Engineer: A tryptophan on a loop stands out at this site, beside a helix bearing both nonpolar and charged side chains. The target is a DUF1232 domain-containing protein from Xanthomonadales.

Target sequence: MNMNLATLPLPSMGDNRCGQRRRQRIAGLDLGARAMRRFQLAAESLHPQFAVPDIDAIASAARHLKQQFGGTWRAPCIQLRLRCLTALRAMSQEQAWGLAVEKQERIALIDRYASAEERLIPHAVPVVGGLDDALLVDLAWPSLQPDLDDYLSFRRLRTEEAAMRGKHAHEIAYGREQWEESRLAEIRLLARSRACGREDYAATAVPFLFRFH

Starting minibinder, 72 residues: MNKYDLFDEYDEVLELIGKKFDKLSKEQKDKVLKLFYKIFDIYFELLLSDENDEKKMEEMAKLQSEIKEVFK

The two are predicted to dock like this:
């Protein structure tokens, strides 16, 4: 299973330079210079050589979402990214997975920004609260998505292995080495089943293949 | 029922929202957002859980069916 942010994309913000003479409002709030600075520093730390959207682009995206979704509920594209941040946090905390330190530091940077009171768009702002957090998640996503997809596969395969032994996932010794063996076996089984013309059988049969010891 | 079948259905629901939400009436939009928030919470809870929770899986299946009805 793969986490896919493209199904619910954020509005396009283009490759804009920082605007001049702007007095932009998002749901009646003026965007502060210090909050914009904090956002820019976080974004630059995640992706040093990129066009951080300027304040006009962010305000335009917020107006677009406000128009599209209305009411008080957070836009689904934003909510998806905030939930993905929760999953990234879980991955970074999983000792048996052992995420690389530099990846842990990228997640921590986003989490520190997302947890702070001083932020570009307060969470309570209707519809668009958390758009700034969602942008940081998008910015880091190309480098983090492969690790998260593998981590979710690791959790699934560990749970299946434990179940075959009549145990809970925390009761078995299952780390990256065991996951890599299980994942390779799953790929081989799926390849054989596709050659036989039944992908649905391959999905059903995958648990049997992972019953090895 | 197995939670990974629910996750496949979740992906279908996510695509429906992404493609068709703008065409909904105001009342339908409010209903879909309310249901989707509940589904979202259950989905990520099940995704990050090592255990099956049959009550939550049944609730997720029911909510996903309710959203699909809105888009019919």
């Amino acid at each position: 299973m793969n986490m896919n942010l493209a199904t619910l994309p954020l509005p396009s913000m283009g490759d804009n330079r920082c605007g001049q003479r702007r007095r932009q409002r998002i749901a009646g709030l003026d965007l502060g210079a210090r909050a914009m600075r904090r956002f820019q520093l976080a974004a630059e730390s995640l992706h040093p050589q990129f066009a951080v959207p300027d304040i006009d682009a962010i305000a335009s995206a917020a107006r677009h979402l406000k128009q599209q979704f209305g009411g008080t509920w957070r836009a689904p594209c934003i909510q998806l990214r905030l939930r993905c941040l929760t999953a990234l946090r879980a991955m970074s905390q999983e000792q048996a997975w052992g995420l690389a330190v530099e990846k842990q530091e990228r997640i921590a940077l986003i989490d520190r920004y997302a947890s702070a009171e001083e932020r570009l768009i307060p969470h309570a702002v209707p519809v668009v609260g958390g758009l700034d957090d969602a942008l940081l998640v998008d910015l880091a996503w190309p480098s983090l998505q492969p690790d998260l997809d593998d981590y979710l596969s690791f959790r699934r395969l560990r749970t299946e292995e434990a179940a075959m032994r009549g145990k809970h996932a925390h009761e078995i010794a299952y780390g990256r080495e065991q996951w890599e063996e299980s994942r390779l076996a799953e790929i081989r089984l799926l390849a054989r089943s596709r050659a036989c013309g039944r992908e649905d059988y391959a999905a059903t049969a995958v648990p049997f293949l992972f019953r090895f010891h | 029922m197995n939670k990974y079948d629910l996750f496949d259905e979740y992906d279908e629901v996510l695509e429906l929202i992404g493609k068709k939400f703008d065409k909904l009436s105001k009342e339908q939009k409010d209903k879909v957002l309310k249901l989707f928030y509940k589904i979202f919470d259950i989905y990520f809870e099940l995704l990050l859980s090592d255990e099956n929770d049959e009550k939550k899986m049944e609730e997720m299946a029911k909510l996903q069916s309710e959203i699909k009805e809105v888009f019919k």

How do they meet?

Analyst: The structures and every shift in binding come from computation, not experiment. That tryptophan is target W73, and the binder's second helix runs from it past target P76, L80, R83 and A87. The first helix covers the target's N-terminal stretch and F69, while a binder loop reaches target R155 and R158.

Engineer: What do the binder mutations F44->M and L47->E do? F44 rests on target M3, R83 and C84, and L47 on target M1, M3 and L152.

Analyst: The mutant ranks lower than the start. M44 trades target C84 for T86 and A87. E47 keeps target L152 and hydrogen-bonds to R155 through its backbone, but leaves both methionines. Thinner nonpolar cover there may contribute, though neither mutation is isolated.

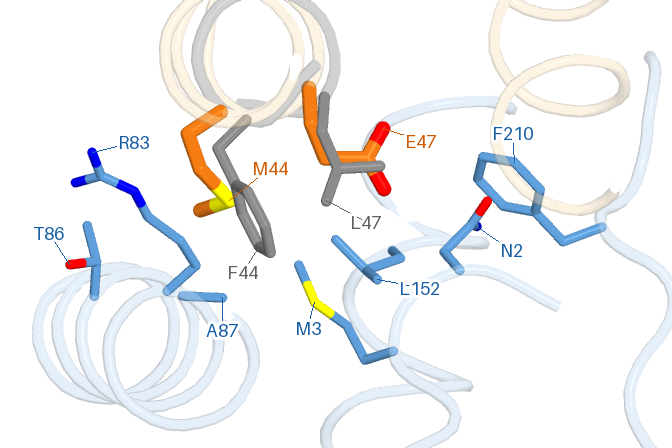
F44->M and L47->E near target M3, R83 and L152, with old side chains gray, new ones orange and target residues blue. In every panel, a dashed line is a polar contact in that particular model; the description keeps to bonds found in a majority of the models.

Engineer: And G18->R, F21->Y, L33->I and E51->S? On the target, G18 grazes T7 and L8, F21 meets F69, L33 meets W73 and P76, and E51 hydrogen-bonds to H168.

Analyst: This ranks lower too. Y21 and S51 have no stable partner, R18 only grazes target T7, and I33 swaps target W73 for F69. The fit around those target rings probably suffers.

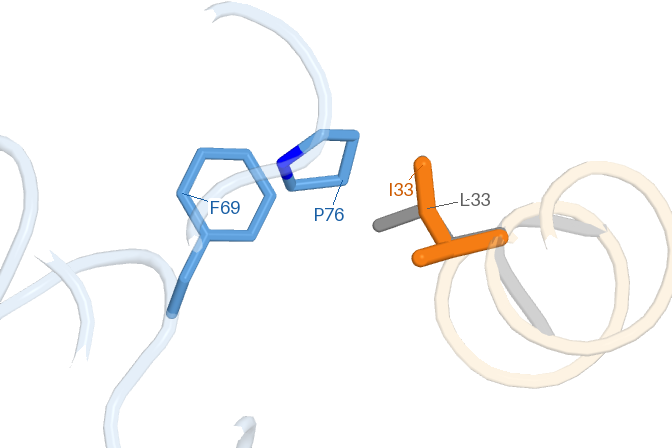
L33->I beside target F69 and P76, with the old binder overlaid on the new pose.

Engineer: What about L14->E, F21->L, K29->Q and F36->H? L14 lies against target T7 and L8, F21 against F69 and F36 against P76, while K29 brushes Q68.

Analyst: It ranks far lower, with no reliable placement on the target. Putting charged or polar groups into nonpolar contacts is a plausible cause.

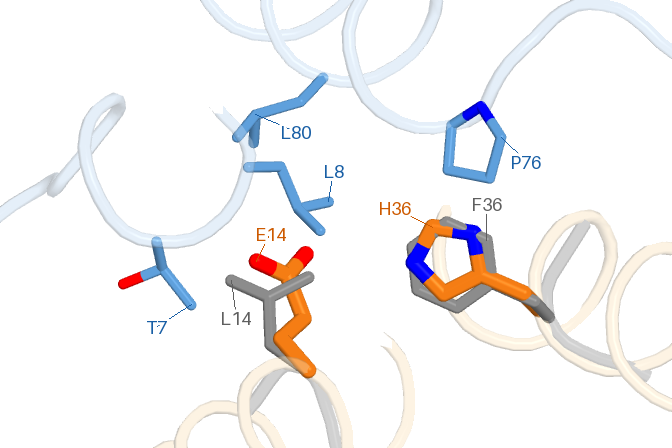
L14->E and F36->H overlaid on the earlier pose, near target T7, L8 and P76.

Engineer: Take F21->W and Y43->L, where the old rings touch target F69 and M1 respectively.

Analyst: The pair ranks far lower. L43 still reaches target M1, but W21 loses F69, the binder shifts, and its D22 releases target Q68. Tryptophan may be too bulky for this spot.

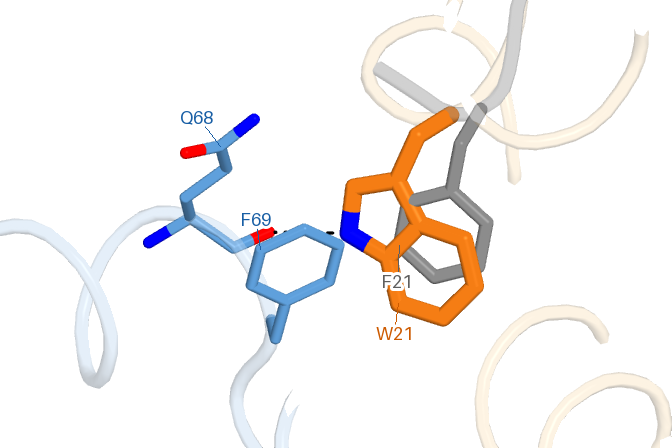
F21->W with target Q68 and F69.

Engineer: How do L14->N and L33->I fare? The first leucine touches target T7 and L8, the second W73 and P76.

Analyst: They rank lower. N14 keeps its partners, but I33 moves to target T72, and binder K34 also loses target W73. Both isoleucine mutants give up W73 at this position, suggesting that branching near the backbone fits poorly.

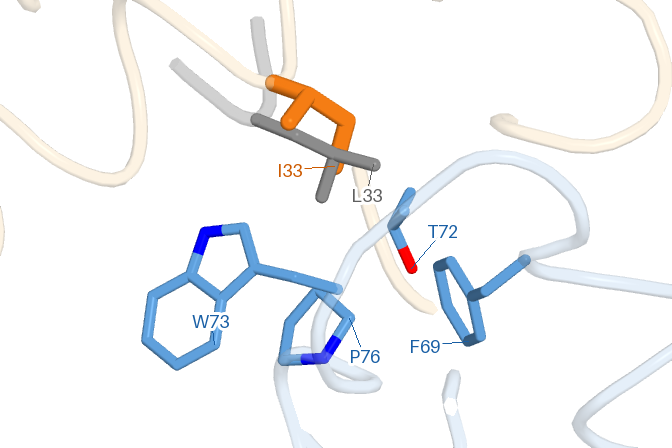
L33->I among target F69, T72, W73 and P76.

Engineer: Consider D30->E, L33->V, L47->Y and L48->F. D30 skims target W73, and L33 and L47 have their starting contacts. L48 sits on target A87 and A90, its backbone hydrogen-bonded to R155.

Analyst: That mutant ranks far lower and yields no trustworthy complex. Rings may crowd the space the leucines fill, and valine again puts an early branch at position 33.

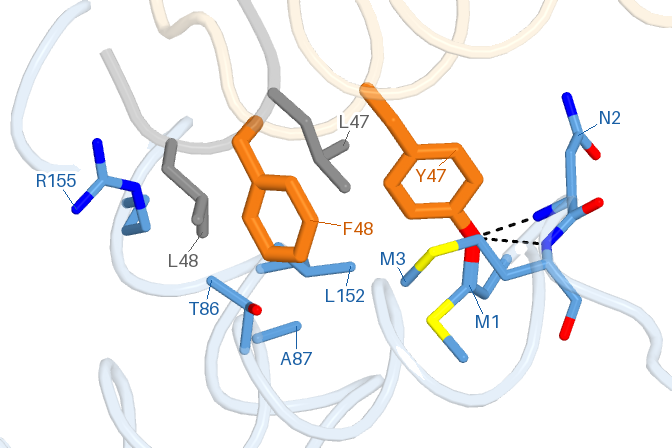
L48->F and L47->Y near target M1, A87, L152 and R155.

Engineer: What of Y10->F and Y43->H? Y10 only brushes target L80, and Y43 leans on target M1.

Analyst: This ranks higher and becomes the current lead. Neither new residue holds a steady contact, and binder F44 exchanges target C84 for T86 while other packing is lost. The contacts don't explain the gain.

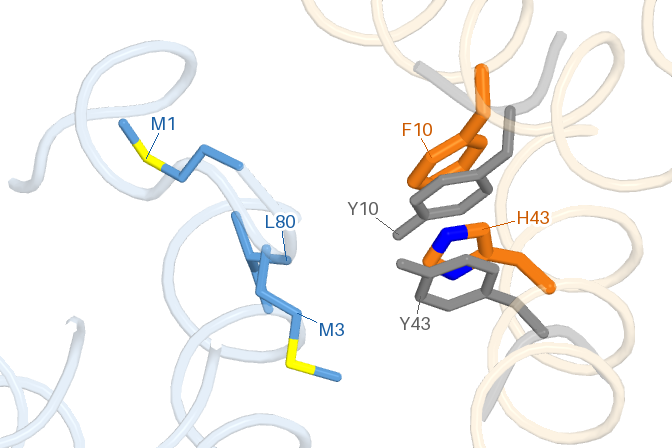
Y43->H and Y10->F with target M1, M3 and L80.

Engineer: On that lead, what about L14->M, D41->Y, F44->S and E51->S? L14 touches target L8, D41 forms a salt bridge with R83, F44 covers M3, R83 and T86, and E51 grazes H168.

Analyst: It ranks about level, so the lead stays. M14 adds target L80, Y41 and S51 make no lasting contact, and S44 hardly reaches the target. Either the ring and salt bridge are dispensable here, or new packing offsets their loss.

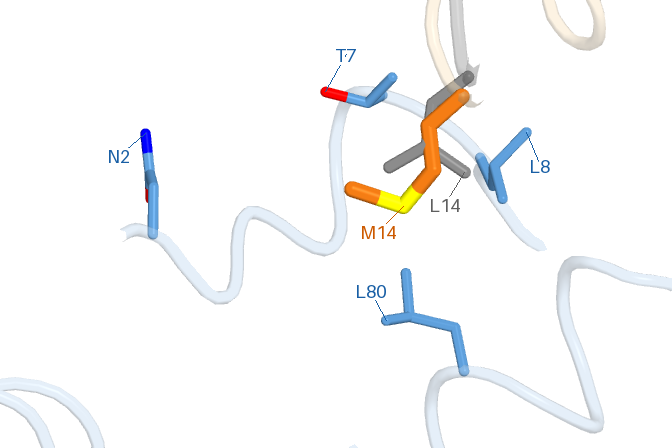
L14->M near target T7, L8 and L80.

Engineer: And D8->S, G18->M, Y37->L and D50->Y? D8 and G18 touch little. Y37 lies along target W73, R74 and Q79, hydrogen-bonding to the R74 backbone, and D50 pairs with target R155 and touches A169.

Analyst: The combination ranks far lower, and its position is uncertain. Removing the carboxylate that faces the target's arginines could matter, but the four effects can't be separated.

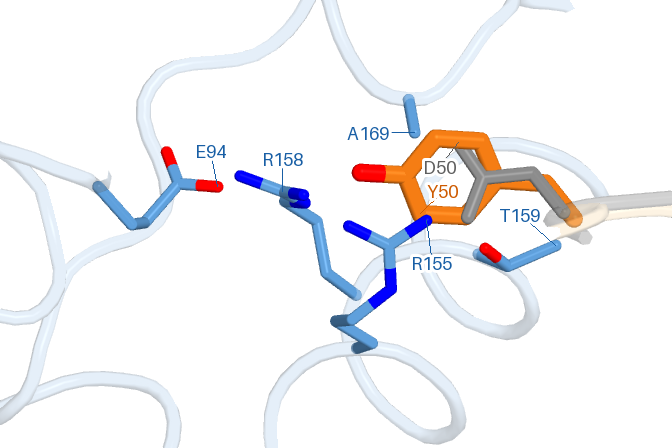
D50->Y overlaid on the earlier pose, near target R155, R158 and A169.

Engineer: What happens with Y4->D, L14->Y, Y37->V and F44->Y? Y4 rests on target R156, and the others center on target L8, W73 and R83 respectively.

Analyst: It ranks far lower, without a dependable pose. The added tyrosines may crowd the interface while the smaller replacements remove packing.

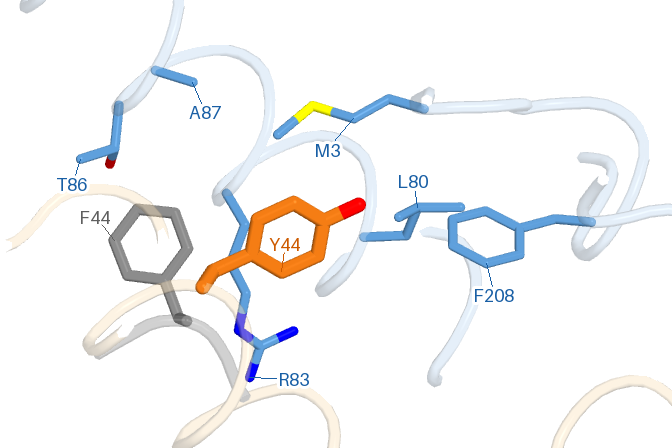
F44->Y among target M3, L80, R83 and A87.

Engineer: Now Y4->I, K29->R, F44->M and L47->K. On the target, Y4 touches R156, K29 skims Q68, F44 covers M3, R83 and T86, and L47 meets M3 and L152.

Analyst: This ranks lower than the current lead. R29 gains a hydrogen bond to the target's Q68 backbone, but I4 loses R156, M44 trades T86 for A87, and K47 touches only N2. Lysine may be unwelcome near the target's arginine-rich helix.

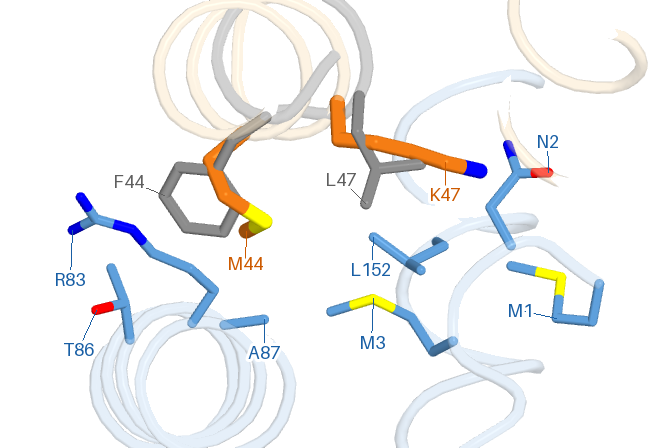
F44->M and L47->K with target N2, M3, R83 and L152.

Engineer: How about L14->M, G18->A, K34->E and D41->K? L14 touches target L8, G18 grazes T7 and L8, K34 lies on W73, and D41 pairs with R83.

Analyst: The mutant ranks higher, and all four mutations carry forward. M14 spans target L8 and L80, E34 keeps W73, and A18 and K41 make only glancing contact. Methionine's reach and alanine's preference for helices may both help. The salt bridge to target R83 appears unnecessary.

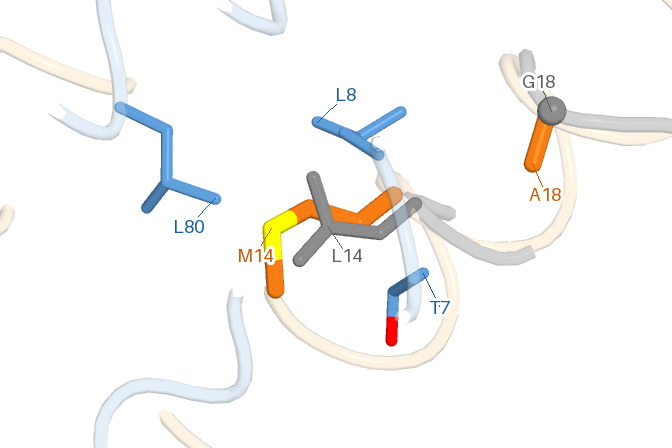
L14->M and G18->A beside target T7, L8 and L80.

Engineer: What does F40->S do alone? That ring presses against target Q79, L80 and R83.

Analyst: It ranks higher and becomes the current lead. S40 scarcely touches the target, but binder F10 and F44 now reach target L80, and binder I17 reaches target L8. The ring may have been holding its neighbors away from the surface, so a side chain with many contacts can still be a hindrance.

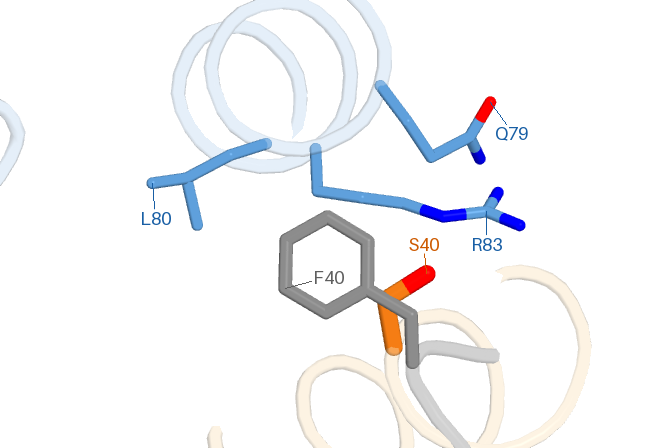
F40->S with target Q79, L80 and R83.

Engineer: And L47->E by itself? The leucine now touches target M1 and L152.

Analyst: The ranking is essentially unchanged, and leucine stays. E47 keeps both partners and adds target M3, presumably through its carbon stem. This hints that glutamate wasn't the trouble when paired with F44->M, although the background differs.

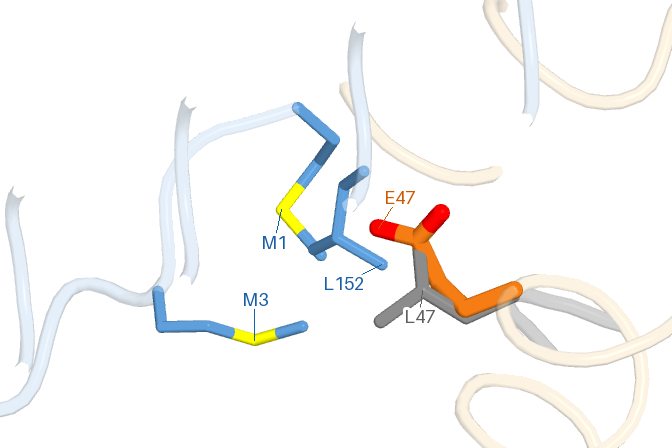
L47->E beside target M1, M3 and L152.

Engineer: Consider K20->G, E27->S, E34->K and Y37->S. K20 and E27 have no regular partners, E34 touches target W73, and Y37 touches W73 and Q79.

Analyst: This one ranks far lower. None of the new residues holds the target, and the first helix loses contacts with target T7, L8 and L80. Glycine may weaken that helix, perhaps compounding the loss of packing at target W73.

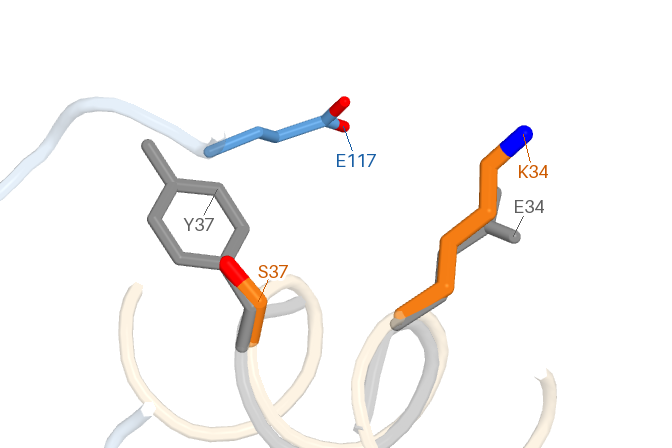
Y37->S and E34->K with target E117, the old binder overlaid on the new pose.

Engineer: What about M14->L, Y37->S, H43->Y and M57->I? M14 spans target L8 and L80, Y37 meets W73 and Q79, H43 brushes M3, and M57 has no stable contact.

Analyst: It roughly ties with the current lead, which is kept. L14 touches target T7, L8 and L80, Y43 rests on M3, and I57 stays unengaged. S37 keeps target W73 and, like binder S40, hydrogen-bonds to target Q79. Those bonds may stand in for the ring, so serine here isn't always costly.

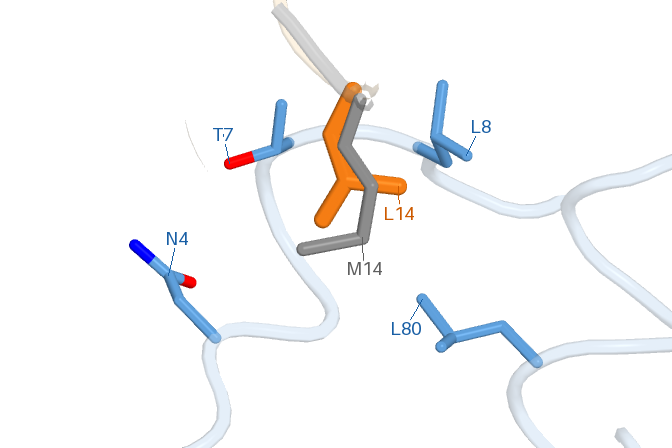
M14->L near target T7, L8 and L80.

Engineer: And F7->V, Y37->V, F44->Q and L48->Y? On the target, F7 touches M1, Y37 meets W73 and Q79, F44 covers M3, L80, R83, C84 and A87, and L48 sits on T86, A87 and A90 with its backbone bonded to R155.

Analyst: They rank far lower, and no convincing arrangement emerges. Disturbing several nonpolar contacts at once probably leaves too little to seat the binder.

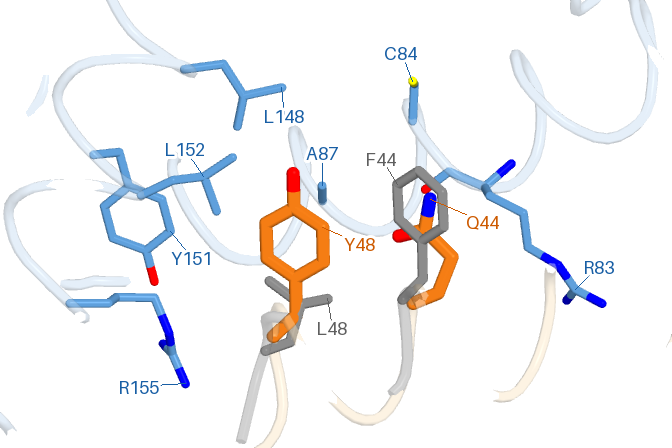
L48->Y and F44->Q overlaid on the earlier pose, near target R83, A87 and R155.

Engineer: What comes of E15->K, D22->N, D30->E and I67->A? E15 touches target T7, D22 hydrogen-bonds to Q68, D30 skims W73, and I67 has no steady partner.

Analyst: The rank is about the same, so none is kept. K15 and N22 loosen their contacts, while E30 lies against target W73 and hydrogen-bonds to it, and binder S40 bonds to target R83. Gains and losses may cancel.

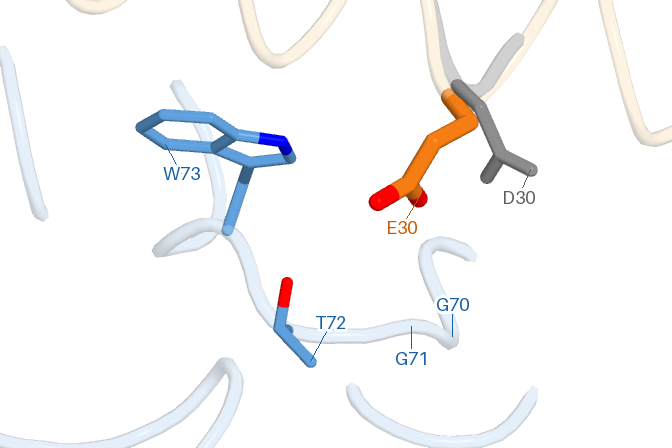
D30->E near target T72 and W73.

Engineer: Which design is best overall?

Analyst: The one carrying Y10->F, L14->M, G18->A, K34->E, F40->S, D41->K and Y43->H. It ranks far higher than the start, and its interface is confidently predicted.

Final sequence: MNKYDLFDEFDEVMELIAKKFDKLSKEQKDKVLELFYKISKIHFELLLSDENDEKKMEEMAKLQSEIKEVFK

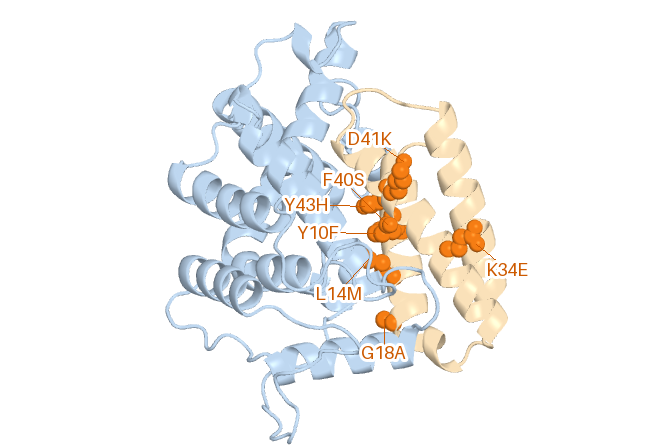
The final complex, with the target pale blue, the binder pale orange and side chains that differ from the start as orange spheres.

Engineer: What does this target want from a binder?

Analyst: The predictions favor a long, closely fitted nonpolar face. Binder F21 and L33 meet the target's F69, W73 and P76 patch, with binder F36 and Y37 alongside. Binder M14 bridges target L8 and L80, and binder F44 and L48 cover the target helix from L80 to A90. In the binder's loop, acidic D50 complements target R155 and R158.

The clearest preference, from a single mutation, is for a small serine over phenylalanine at binder position 40. Position 41 needs no acid, 47 accepts glutamate, and 37 and 44 tolerate serine in some combinations. The predictions disfavor replacing F21 or D50, beta-branched residues at 33, and rings at 48, though each of those warnings rests on mutants with several mutations.